# A nanobody against Snaclec A13

The starting design is a 126-residue nanobody that lies against its target, Snaclec A13 from Macrovipera lebetinus, mainly through its CDR2 and CDR3 loops and a stretch of framework. Every structure and effect on binding here is a computed prediction, plausible but never measured.

Target sequence: DQDCLPGWSFYEGHCYKVFNVKKTWEDAEKFCQKQSNGKHLATIEWLGKANFVAELVTLMKLETHVWIGLRVEDKRQQCSSHWTDGSAVSYENVVHNTKCFGLDQKTGYRTWVALRCELAYHFICMSRVPR

Starting design: QVQLQESGGGLVQPGSSLRLSCAASGFTIEESAMHWVRQAPGKGPEWVSIIIDKRGLTNYATSVKGRFSISRDNPSKTLYLQMNSLRPEDSAVYYCARAEQEGDVIFGPFEGPAYRGQGTQVTVSS

Predicted complex (target, then binder):
């Protein structure tokens, strides 16, 4: 906490910040990557981090789900997303072959929701502690 | 009755591979979200991987991405975790877990009604 930039919160070697702006999953991830010390949408692999993030997000008093750094894709179809000329295989196949995850507002952000990635929600970024 | 039983663990050397199995009964495995979770002594539960949807959409924790692969065989109602390039820090009891799915809501591995088996021990040491 004492080593994070102002407005970022420390947890176990990383810094986290909830952003009060709504973006699609992909735009949120790009936004996180462009922060000076930001890196990605926050990943939640441990119960302790899940609890920390839930408390952090709850303090923002948001009324919507919050994007996190998890999406799932069909492994068998990733190589066929574009033709050799760079065109997309099809718009519907790309959209329907992925799900993006957020934290469920109704459970106090302690459960996940799988949502269409083009929906706009608030989000939480993570970064390493600045050195 | 939802039942899950993990198997395939053991004691192996670093760099080895193992394939864990999770035999499932009492539900349609392809219609559920399935997780692998692990827990080392003295540490909290750690999410490892998820597979969802009839299409088999997957992802992995960053600590195992590129080394582990989740899959399932729907006719035999079996979930698998292929673990390659094992490291000592992968030592843990591994659990498969069924997460209930309610429309677009998929419960995560830490909260909600998840059904788990007894686990299978993986120990990676030289």
């Amino acid at each position: 906490d004492q080593d994070c930039l102002p407005g970022w919160s420390f947890y176990e070697g990383h810094c986290y910040k909830v952003f009060n702006v709504k973006k699609t999953w992909e735009d949120a991830e790009k936004f996180c990557q462009k922060q000076s010390n930001g890196k990605h949408l926050a990943t939640i692999e441990w119960l302790g981090k899940a609890n920390f993030v839930a408390e952090l997000v709850t303090l923002m008093k948001l009324e919507t789900h919050v994007w996190i750094g998890l999406r799932v894709e069909d492994k068998r179809q990733q190589c066929s997303s574009h033709w050799t000329d760079g065109s997309a295989v099809s718009y519907e196949n790309v959209v329907h072959n992925t799900k993006c995850f957020g934290l469920d507002q109704k459970t106090g952000y302690r459960t996940w929701v799988a949502l269409r990635c083009e929906l706009a929600y608030h989000f939480i970024c993570m970064s390493r502690v600045p050195r | 009755q939802v039942q899950l039983q993990e198997s395939g663990g053991g004691l192996v050397q670093p760099g080895s591979s193992l394939r864990l199995s999770c035999a499932a009964s009492g539900f349609t495995i392809e219609e559920s979200a399935m997780h692998w979770v692990r827990q080392a002594p003295g540490k909290g539960p750690e999410w490892v991987s998820i597979i969802i949807d009839k299409r088999g959409l997957t992802n992995y924790a960053t600590s195992v991405k590129g080394r582990f692969s989740i899959s399932r065989d729907n006719p035999s109602k079996t979930l698998y975790l292929q673990m390659n390039s094992l490291r000592p820090e992968d030592s843990a009891v591994y659990y498969c877990a069924r997460a209930e799915q309610e429309g677009d809501v998929i419960f995560g591995p830490f909260e909600g009604p998840a059904y788990r088996g007894q686990g299978t021990q993986v120990t990676v040491s030289s």

Numbering runs sequentially along each chain, without an antibody scheme, and residues are the binder's unless marked as the target's.

Framework residues from Lys43 to Trp47, joined by Phe110, meet target Glu45, Trp46 and Leu47. CDR2 follows the target from Leu70 to Lys75, and CDR3 covers target Arg110 to Ala114.

## The two loops

### Step 1. With Asn59 to Asp and Asp104 to Phe, is predicted binding better or worse than at the start?

Result: Far worse; predicted binding drops sharply.

Asn59 and Asp104 both hydrogen-bond to the target backbone, at Arg71 and Ala114 respectively. The variant has no reliable pose, so disruption of these anchors is only a possible cause. The starting design remains the running best.

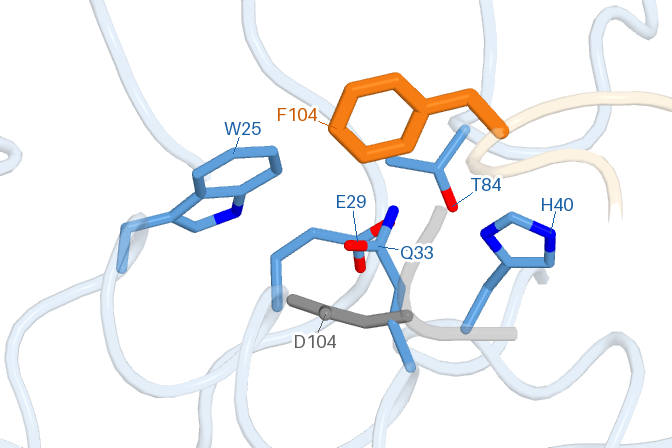
Asp104 to Phe, with the old binder laid onto the new pose: old side chain gray, new one orange, and target Trp25, Glu29, Gln33, His40 and Thr84 blue. Dashes in these pictures mark polar contacts in a single prediction; only those that persist from model to model count as bonds in the text.

### Step 2. Do Ile50 to Trp, Asp104 to Val and Glu111 to Tyr alter the modelled hold?

Result: Yes, the modelled hold is much weaker.

Originally Ile50 rests on target Phe101, Asp104 bonds to target Ala114, and Glu111 lies against target Arg110. Two new aromatic rings may crowd the interface, but the variant's placement is too uncertain to tell.

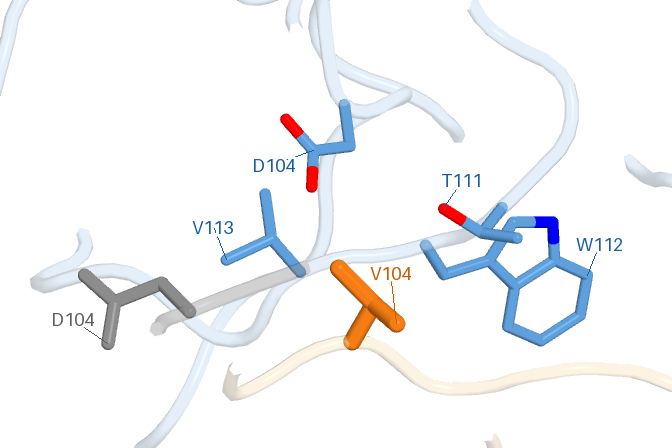
Asp104 to Val, with the old binder laid onto the new pose, showing target Asp104 and Thr111 to Val113.

### Step 3. Do Thr58 to Ile, Val105 to Arg and Phe107 to Ser predict a stronger binder, a weaker one or no change?

Result: A stronger predicted binder, and the new running best.

Ile58 keeps the contact with target Lys75 and adds a backbone hydrogen bond to target Glu73. Arg105 still touches target Val113 and now forms a salt bridge with target Asp104, despite the positive target Lys106 nearby. Ser107 gives up the ring's contact with target Thr111. The new bonds plausibly outweigh that loss, though no change is tested alone.

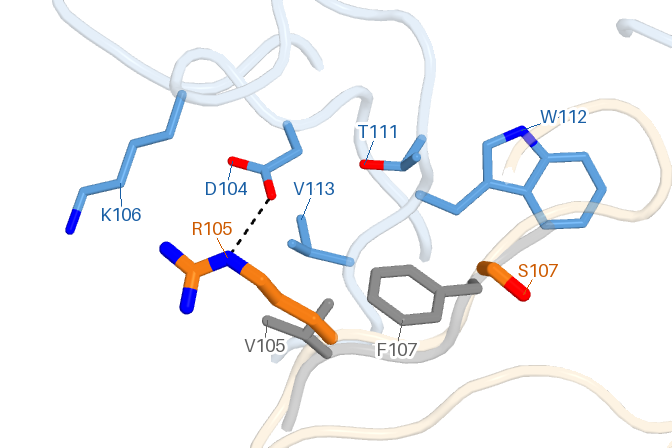
Val105 to Arg and Phe107 to Ser, with target Asp104, Lys106 and Thr111 to Val113.

### Step 4. With Arg55 to Asn, Asp104 to Gly and Glu111 to Ala, is the binder expected to hold as well?

Result: No, it is expected to hold less well.

Each position loses a polar link to the target: 55 its hydrogen bond to His96, 104 its backbone bond to Ala114, and 111 its salt bridge with Arg110. Ile106 also loses its backbone bond to target Trp112, perhaps because glycine loosens the loop.

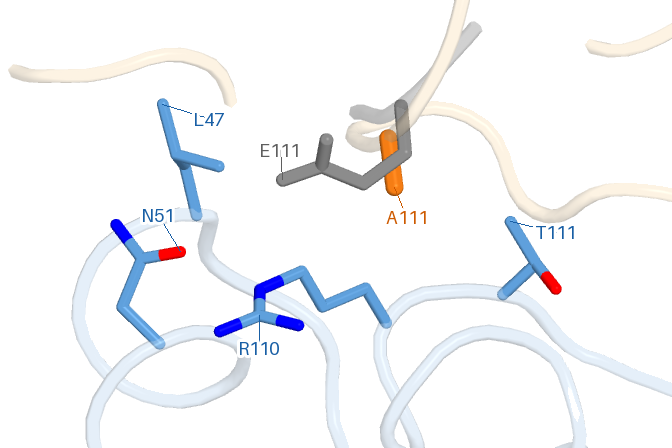
Glu111 to Ala, with target Leu47, Asn51, Arg110 and Thr111.

### Step 5. How would Asp104 to Asn and Ile106 to Tyr affect engagement?

Result: Predicted engagement is about the same, and neither change is kept.

Both positions preserve their backbone bonds to target Ala114 and Trp112, and the Asn104 amide adds another to target Ala114. Lost packing elsewhere, including Ile50 against target Phe101, may offset the gain.

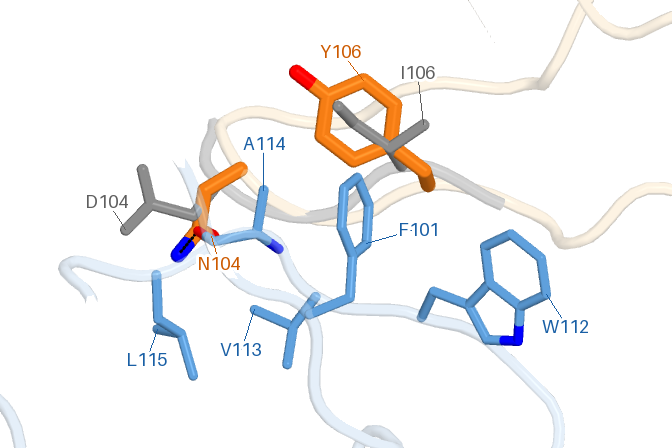
Ile106 to Tyr and Asp104 to Asn, with target Phe101 and Trp112 to Leu115.

## Around target Val72 and Trp112

### Step 6. How does a variant with Leu57 to Phe, Ile58 to Thr and Ser107 to Trp compare with the running best?

Result: Behind it in predicted binding.

Phe57 reaches the same target residues as leucine, including Val72 and Lys99. Restoring Thr58 loses the backbone bond to target Glu73, and Trp107's new contacts with target Thr107 and Thr111 apparently do not compensate.

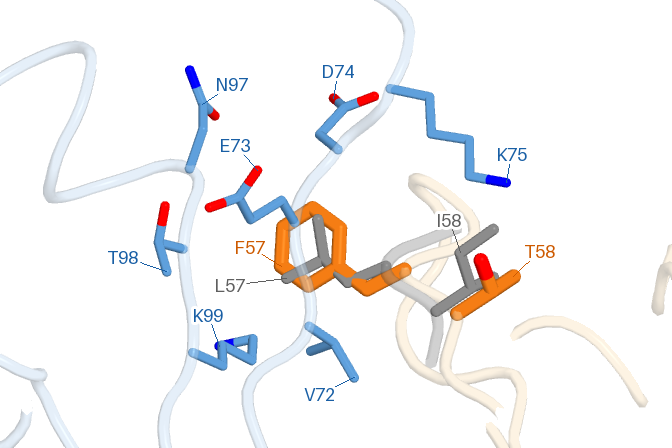
Leu57 to Phe and Ile58 to Thr, with target Val72 to Lys75 and Asn97 to Lys99.

### Step 7. Is computed binding better or worse with Ile106 to Phe, Pro109 to Asp and Phe110 to Ile?

Result: Computed binding is much worse.

In the running best, Ile106 and Pro109 meet target Trp112, while Phe110 nestles against target Glu45, Trp46, Leu47 and Ala50. A new charge and the loss of that ring may suit this largely nonpolar surface poorly, but no dependable pose emerges to confirm it.

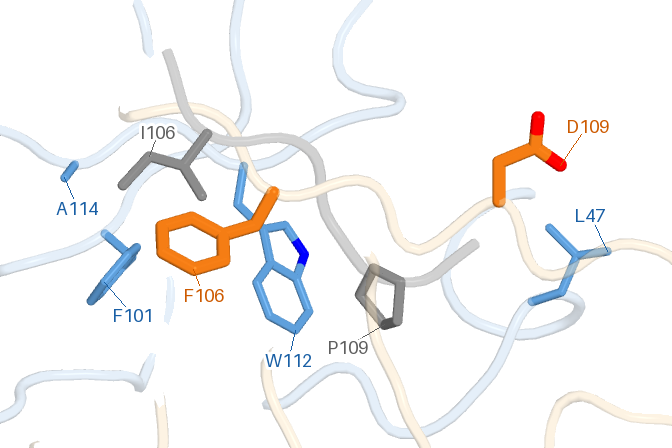
Ile106 to Phe and Pro109 to Asp, with target Leu47, Phe101, Trp112 and Ala114.

### Step 8. If we swap in Leu57 to Phe and Arg105 to Ser, does the predicted hold differ?

Result: Yes, the predicted hold weakens.

Ser105 hydrogen-bonds to target Asp104 and Thr111 but cannot form arginine's salt bridge. Phe57 adds contact with target Thr98, while neighbouring Ile58 loses its bond to target Glu73. Either change could be responsible.

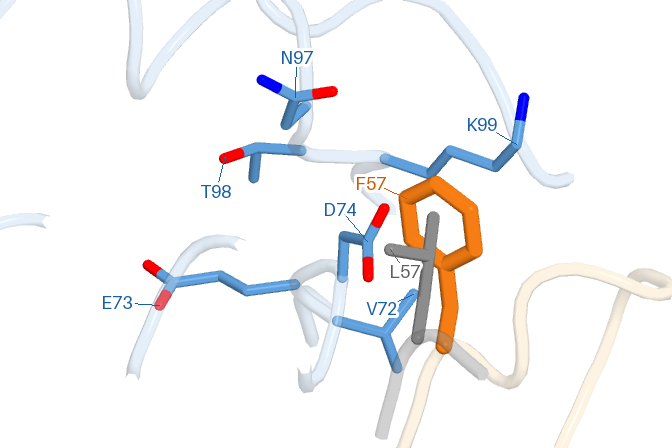
Leu57 to Phe, with target Val72 to Asp74 and Asn97 to Lys99.

### Step 9. Where does the prediction put Arg55 to Gly with Gly108 to Leu: stronger, weaker or unchanged?

Result: Essentially unchanged in predicted binding, so the running best stands.

Leu108 lies against target Arg110 and Trp112, where glycine only grazes the tryptophan. Gly55 loses the bond to target His96 but removes a positive charge near target Lys99, which now pairs with Asp53. Gains and losses may cancel.

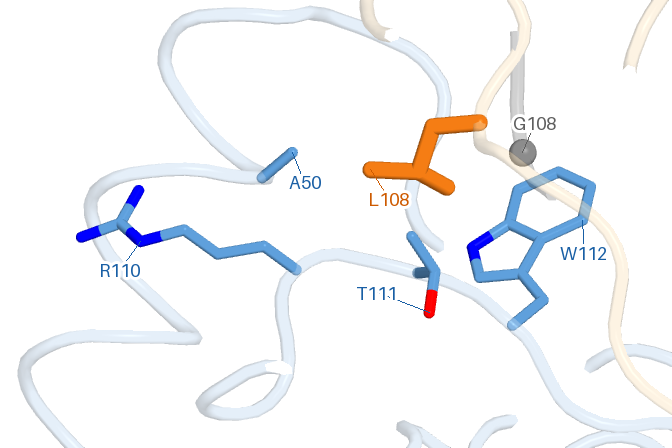
Gly108 to Leu, with target Ala50, Arg110, Thr111 and Trp112.

### Step 10. Is the modelled hold as good with Arg55 to Gly and Gly108 to Phe?

Result: No, the modelled hold is poorer.

Gly55 makes no lasting contact. Phe108 meets target Trp112, but His35 loses touch with that ring. Only position 108 differs from step 9, suggesting that branched leucine fits here better than a rigid aromatic.

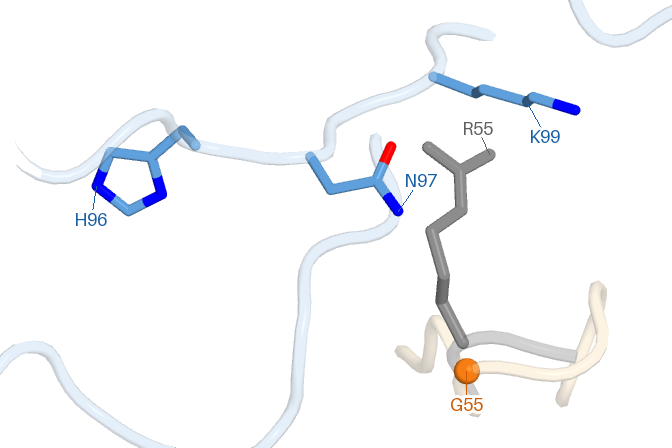
Arg55 to Gly, with target His96, Asn97 and Lys99.

### Step 11. What would Leu57 to Phe and Ser107 to Ala do to engagement?

Result: They weaken predicted engagement.

Phe57 finds no new partners, and Ala107 loses serine's faint touch on target Trp112. These local differences explain little, though the loss of Asp104's backbone bond to target Ala114 may matter.

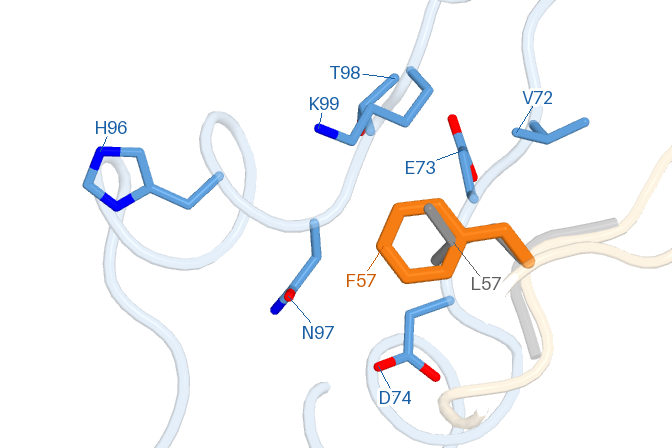
Leu57 to Phe, with target Val72 to Asp74 and His96 to Lys99.

### Step 12. How does Ile50 to Leu with Pro109 to Ala stack up against the running best?

Result: It trails in computed binding.

Leu50 retains the contact with target Phe101, whereas Ala109 only brushes target Trp112. Proline's ring probably supplies both packing and loop stiffness, although its effect is not isolated.

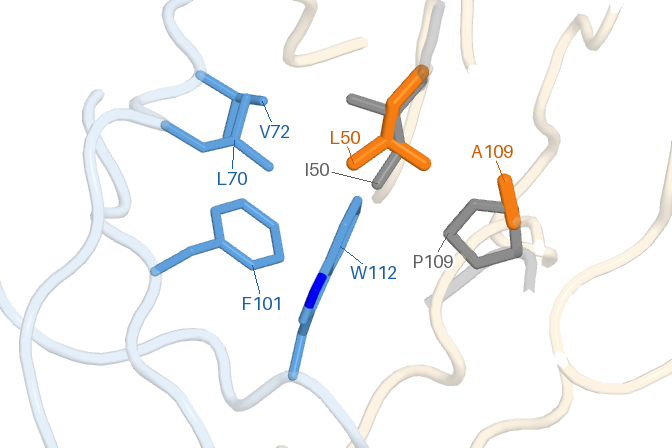
Ile50 to Leu and Pro109 to Ala, with target Leu70, Val72, Phe101 and Trp112.

### Step 13. Do Leu57 to Trp and Ile106 to Phe make predicted binding better or worse?

Result: Worse; predicted binding drops.

Phe106 keeps its backbone bond and adds target Phe101 and Val113 to its contacts. Trp57 reaches nothing beyond leucine's partners, and Ile52 loses target Val72 and Lys99, so extra bulk may be unsettling CDR2.

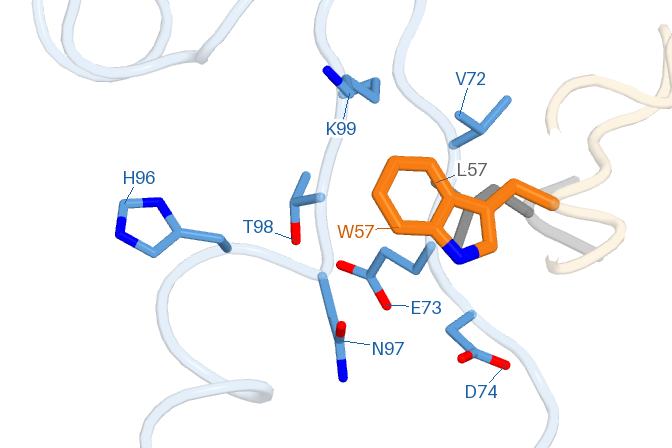
Leu57 to Trp, with target Val72 to Asp74 and His96 to Lys99.

## Along target Asp104 to Ala114

### Step 14. Does the expected hold shift with Arg55 to Gly and Arg105 to Val?

Result: Yes, it is expected to loosen.

Val105 keeps target Val113 but forfeits the salt bridge to target Asp104. Gly55 trades the bond to target His96 for one to target Arg76, and Ile58 loses its backbone bond. Together with step 8, this suggests that the charge at 105 is useful.

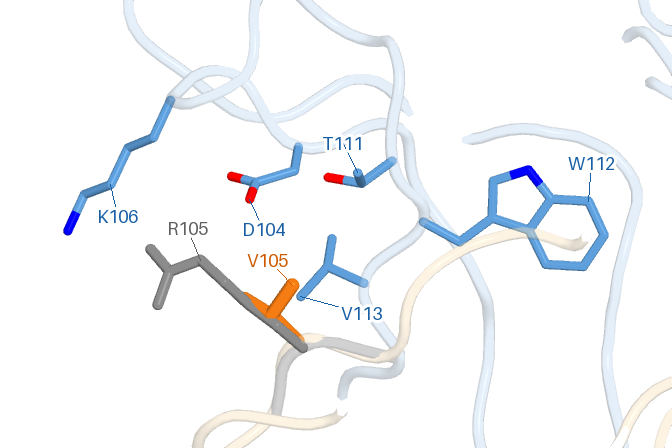
Arg105 to Val, with target Asp104, Lys106 and Thr111 to Val113.

### Step 15. Is a binder with Asn59 to Phe and Gly108 to Tyr predicted to be stronger, weaker or the same?

Result: It is predicted to be far weaker.

Unlike glycine, Tyr108 makes broad contact, reaching target Ile44 and Ala50 and hydrogen-bonding to target Trp112. However, Phe59 loses the bond to target Arg71, and His35, Lys43 and Pro45 lose their packing. The large rings may gain contacts at the expense of the overall fit.

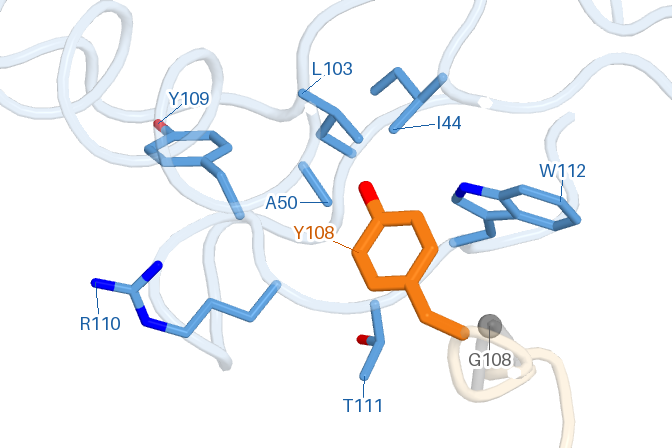
Gly108 to Tyr, with target Ile44, Ala50, Leu103 and Tyr109 to Trp112.

### Step 16. With Asp104 to Asn and Gly108 to Leu, is the modelled hold as good as before?

Result: Yes, the modelled hold is even better, making this the running best.

Asn104 keeps its backbone bond to target Ala114 and adds one from its amide, a donor that aspartate lacks. Leu108 covers target Arg110, Thr111 and Trp112, where glycine offers almost nothing. Each change appears in a level result earlier, so the accompanying changes seem to matter.

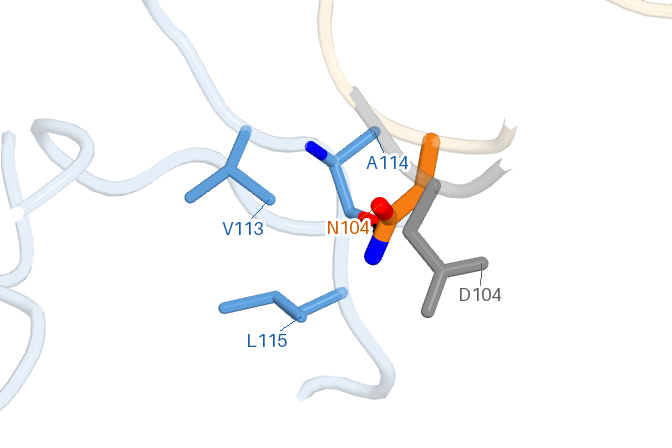
Asp104 to Asn, with target Val113, Ala114 and Leu115.

### Step 17. How would Thr28 to Asn and Ile106 to Tyr alter engagement?

Result: They strengthen predicted engagement, and both are kept.

Position 28, in CDR1, has no stable target contact before or after. Tyr106 retains target Phe101 and the backbone bond to target Trp112, and adds packing against target Ala114. Asp53 also gains a salt bridge with target Lys99. Tyrosine seems the likelier contributor, but it brings no net gain in step 5, and an indirect effect of Asn28 remains possible.

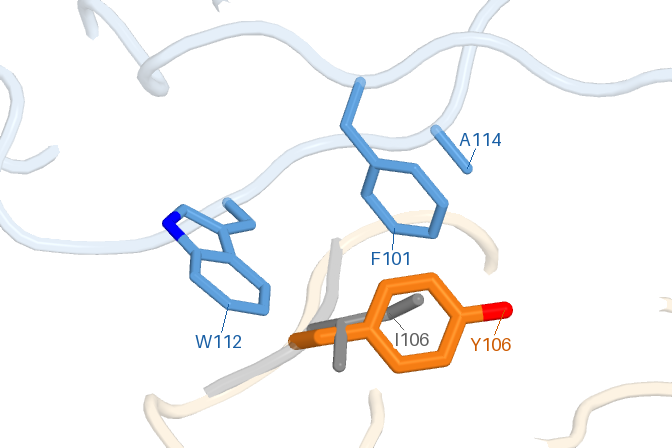
Ile106 to Tyr, with target Phe101, Trp112 and Ala114.

## The whole interface

The overall best design combines Thr28 to Asn, Thr58 to Ile, Asp104 to Asn, Val105 to Arg, Ile106 to Tyr, Phe107 to Ser and Gly108 to Leu. It is predicted to bind far better than the start, with a confidently modelled interface.

Final design: QVQLQESGGGLVQPGSSLRLSCAASGFNIEESAMHWVRQAPGKGPEWVSIIIDKRGLINYATSVKGRFSISRDNPSKTLYLQMNSLRPEDSAVYYCARAEQEGNRYSLPFEGPAYRGQGTQVTVSS

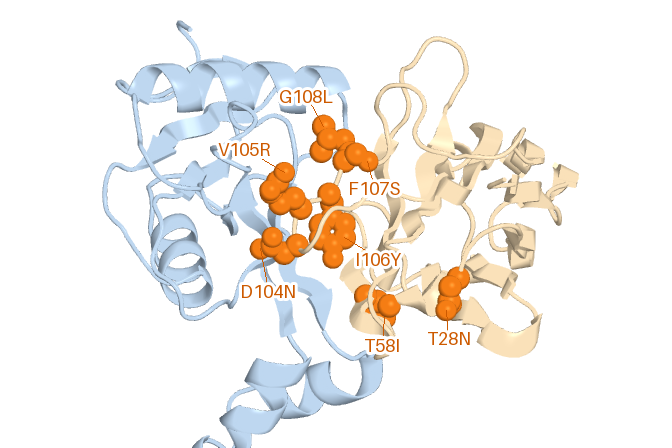
The final complex, with the target pale blue, the binder pale orange and side chains that differ from the start as orange spheres.

The predictions favor a binder that hydrogen-bonds to the backbone of two target strands: Ile58 and Asn59 to target Glu73 and Arg71, and Asn104 and Tyr106 to target Ala114 and Trp112. Amide side chains appear to suit 59 and 104, with a positive charge at 105 facing target Asp104.

Around these bonds, they favor moderate nonpolar side chains: leucine at 57, isoleucine at 58, and Leu108 and Pro109 against target Trp112. The rings of Trp47 and Phe110 cover the patch around target Glu45.

They disfavor aromatics at 57, 59 and 108, glycine or hydrophobic residues at 104, and replacing Arg105 or Pro109. Most of these preferences are inferred from changes made together, so they apply most safely in this combination.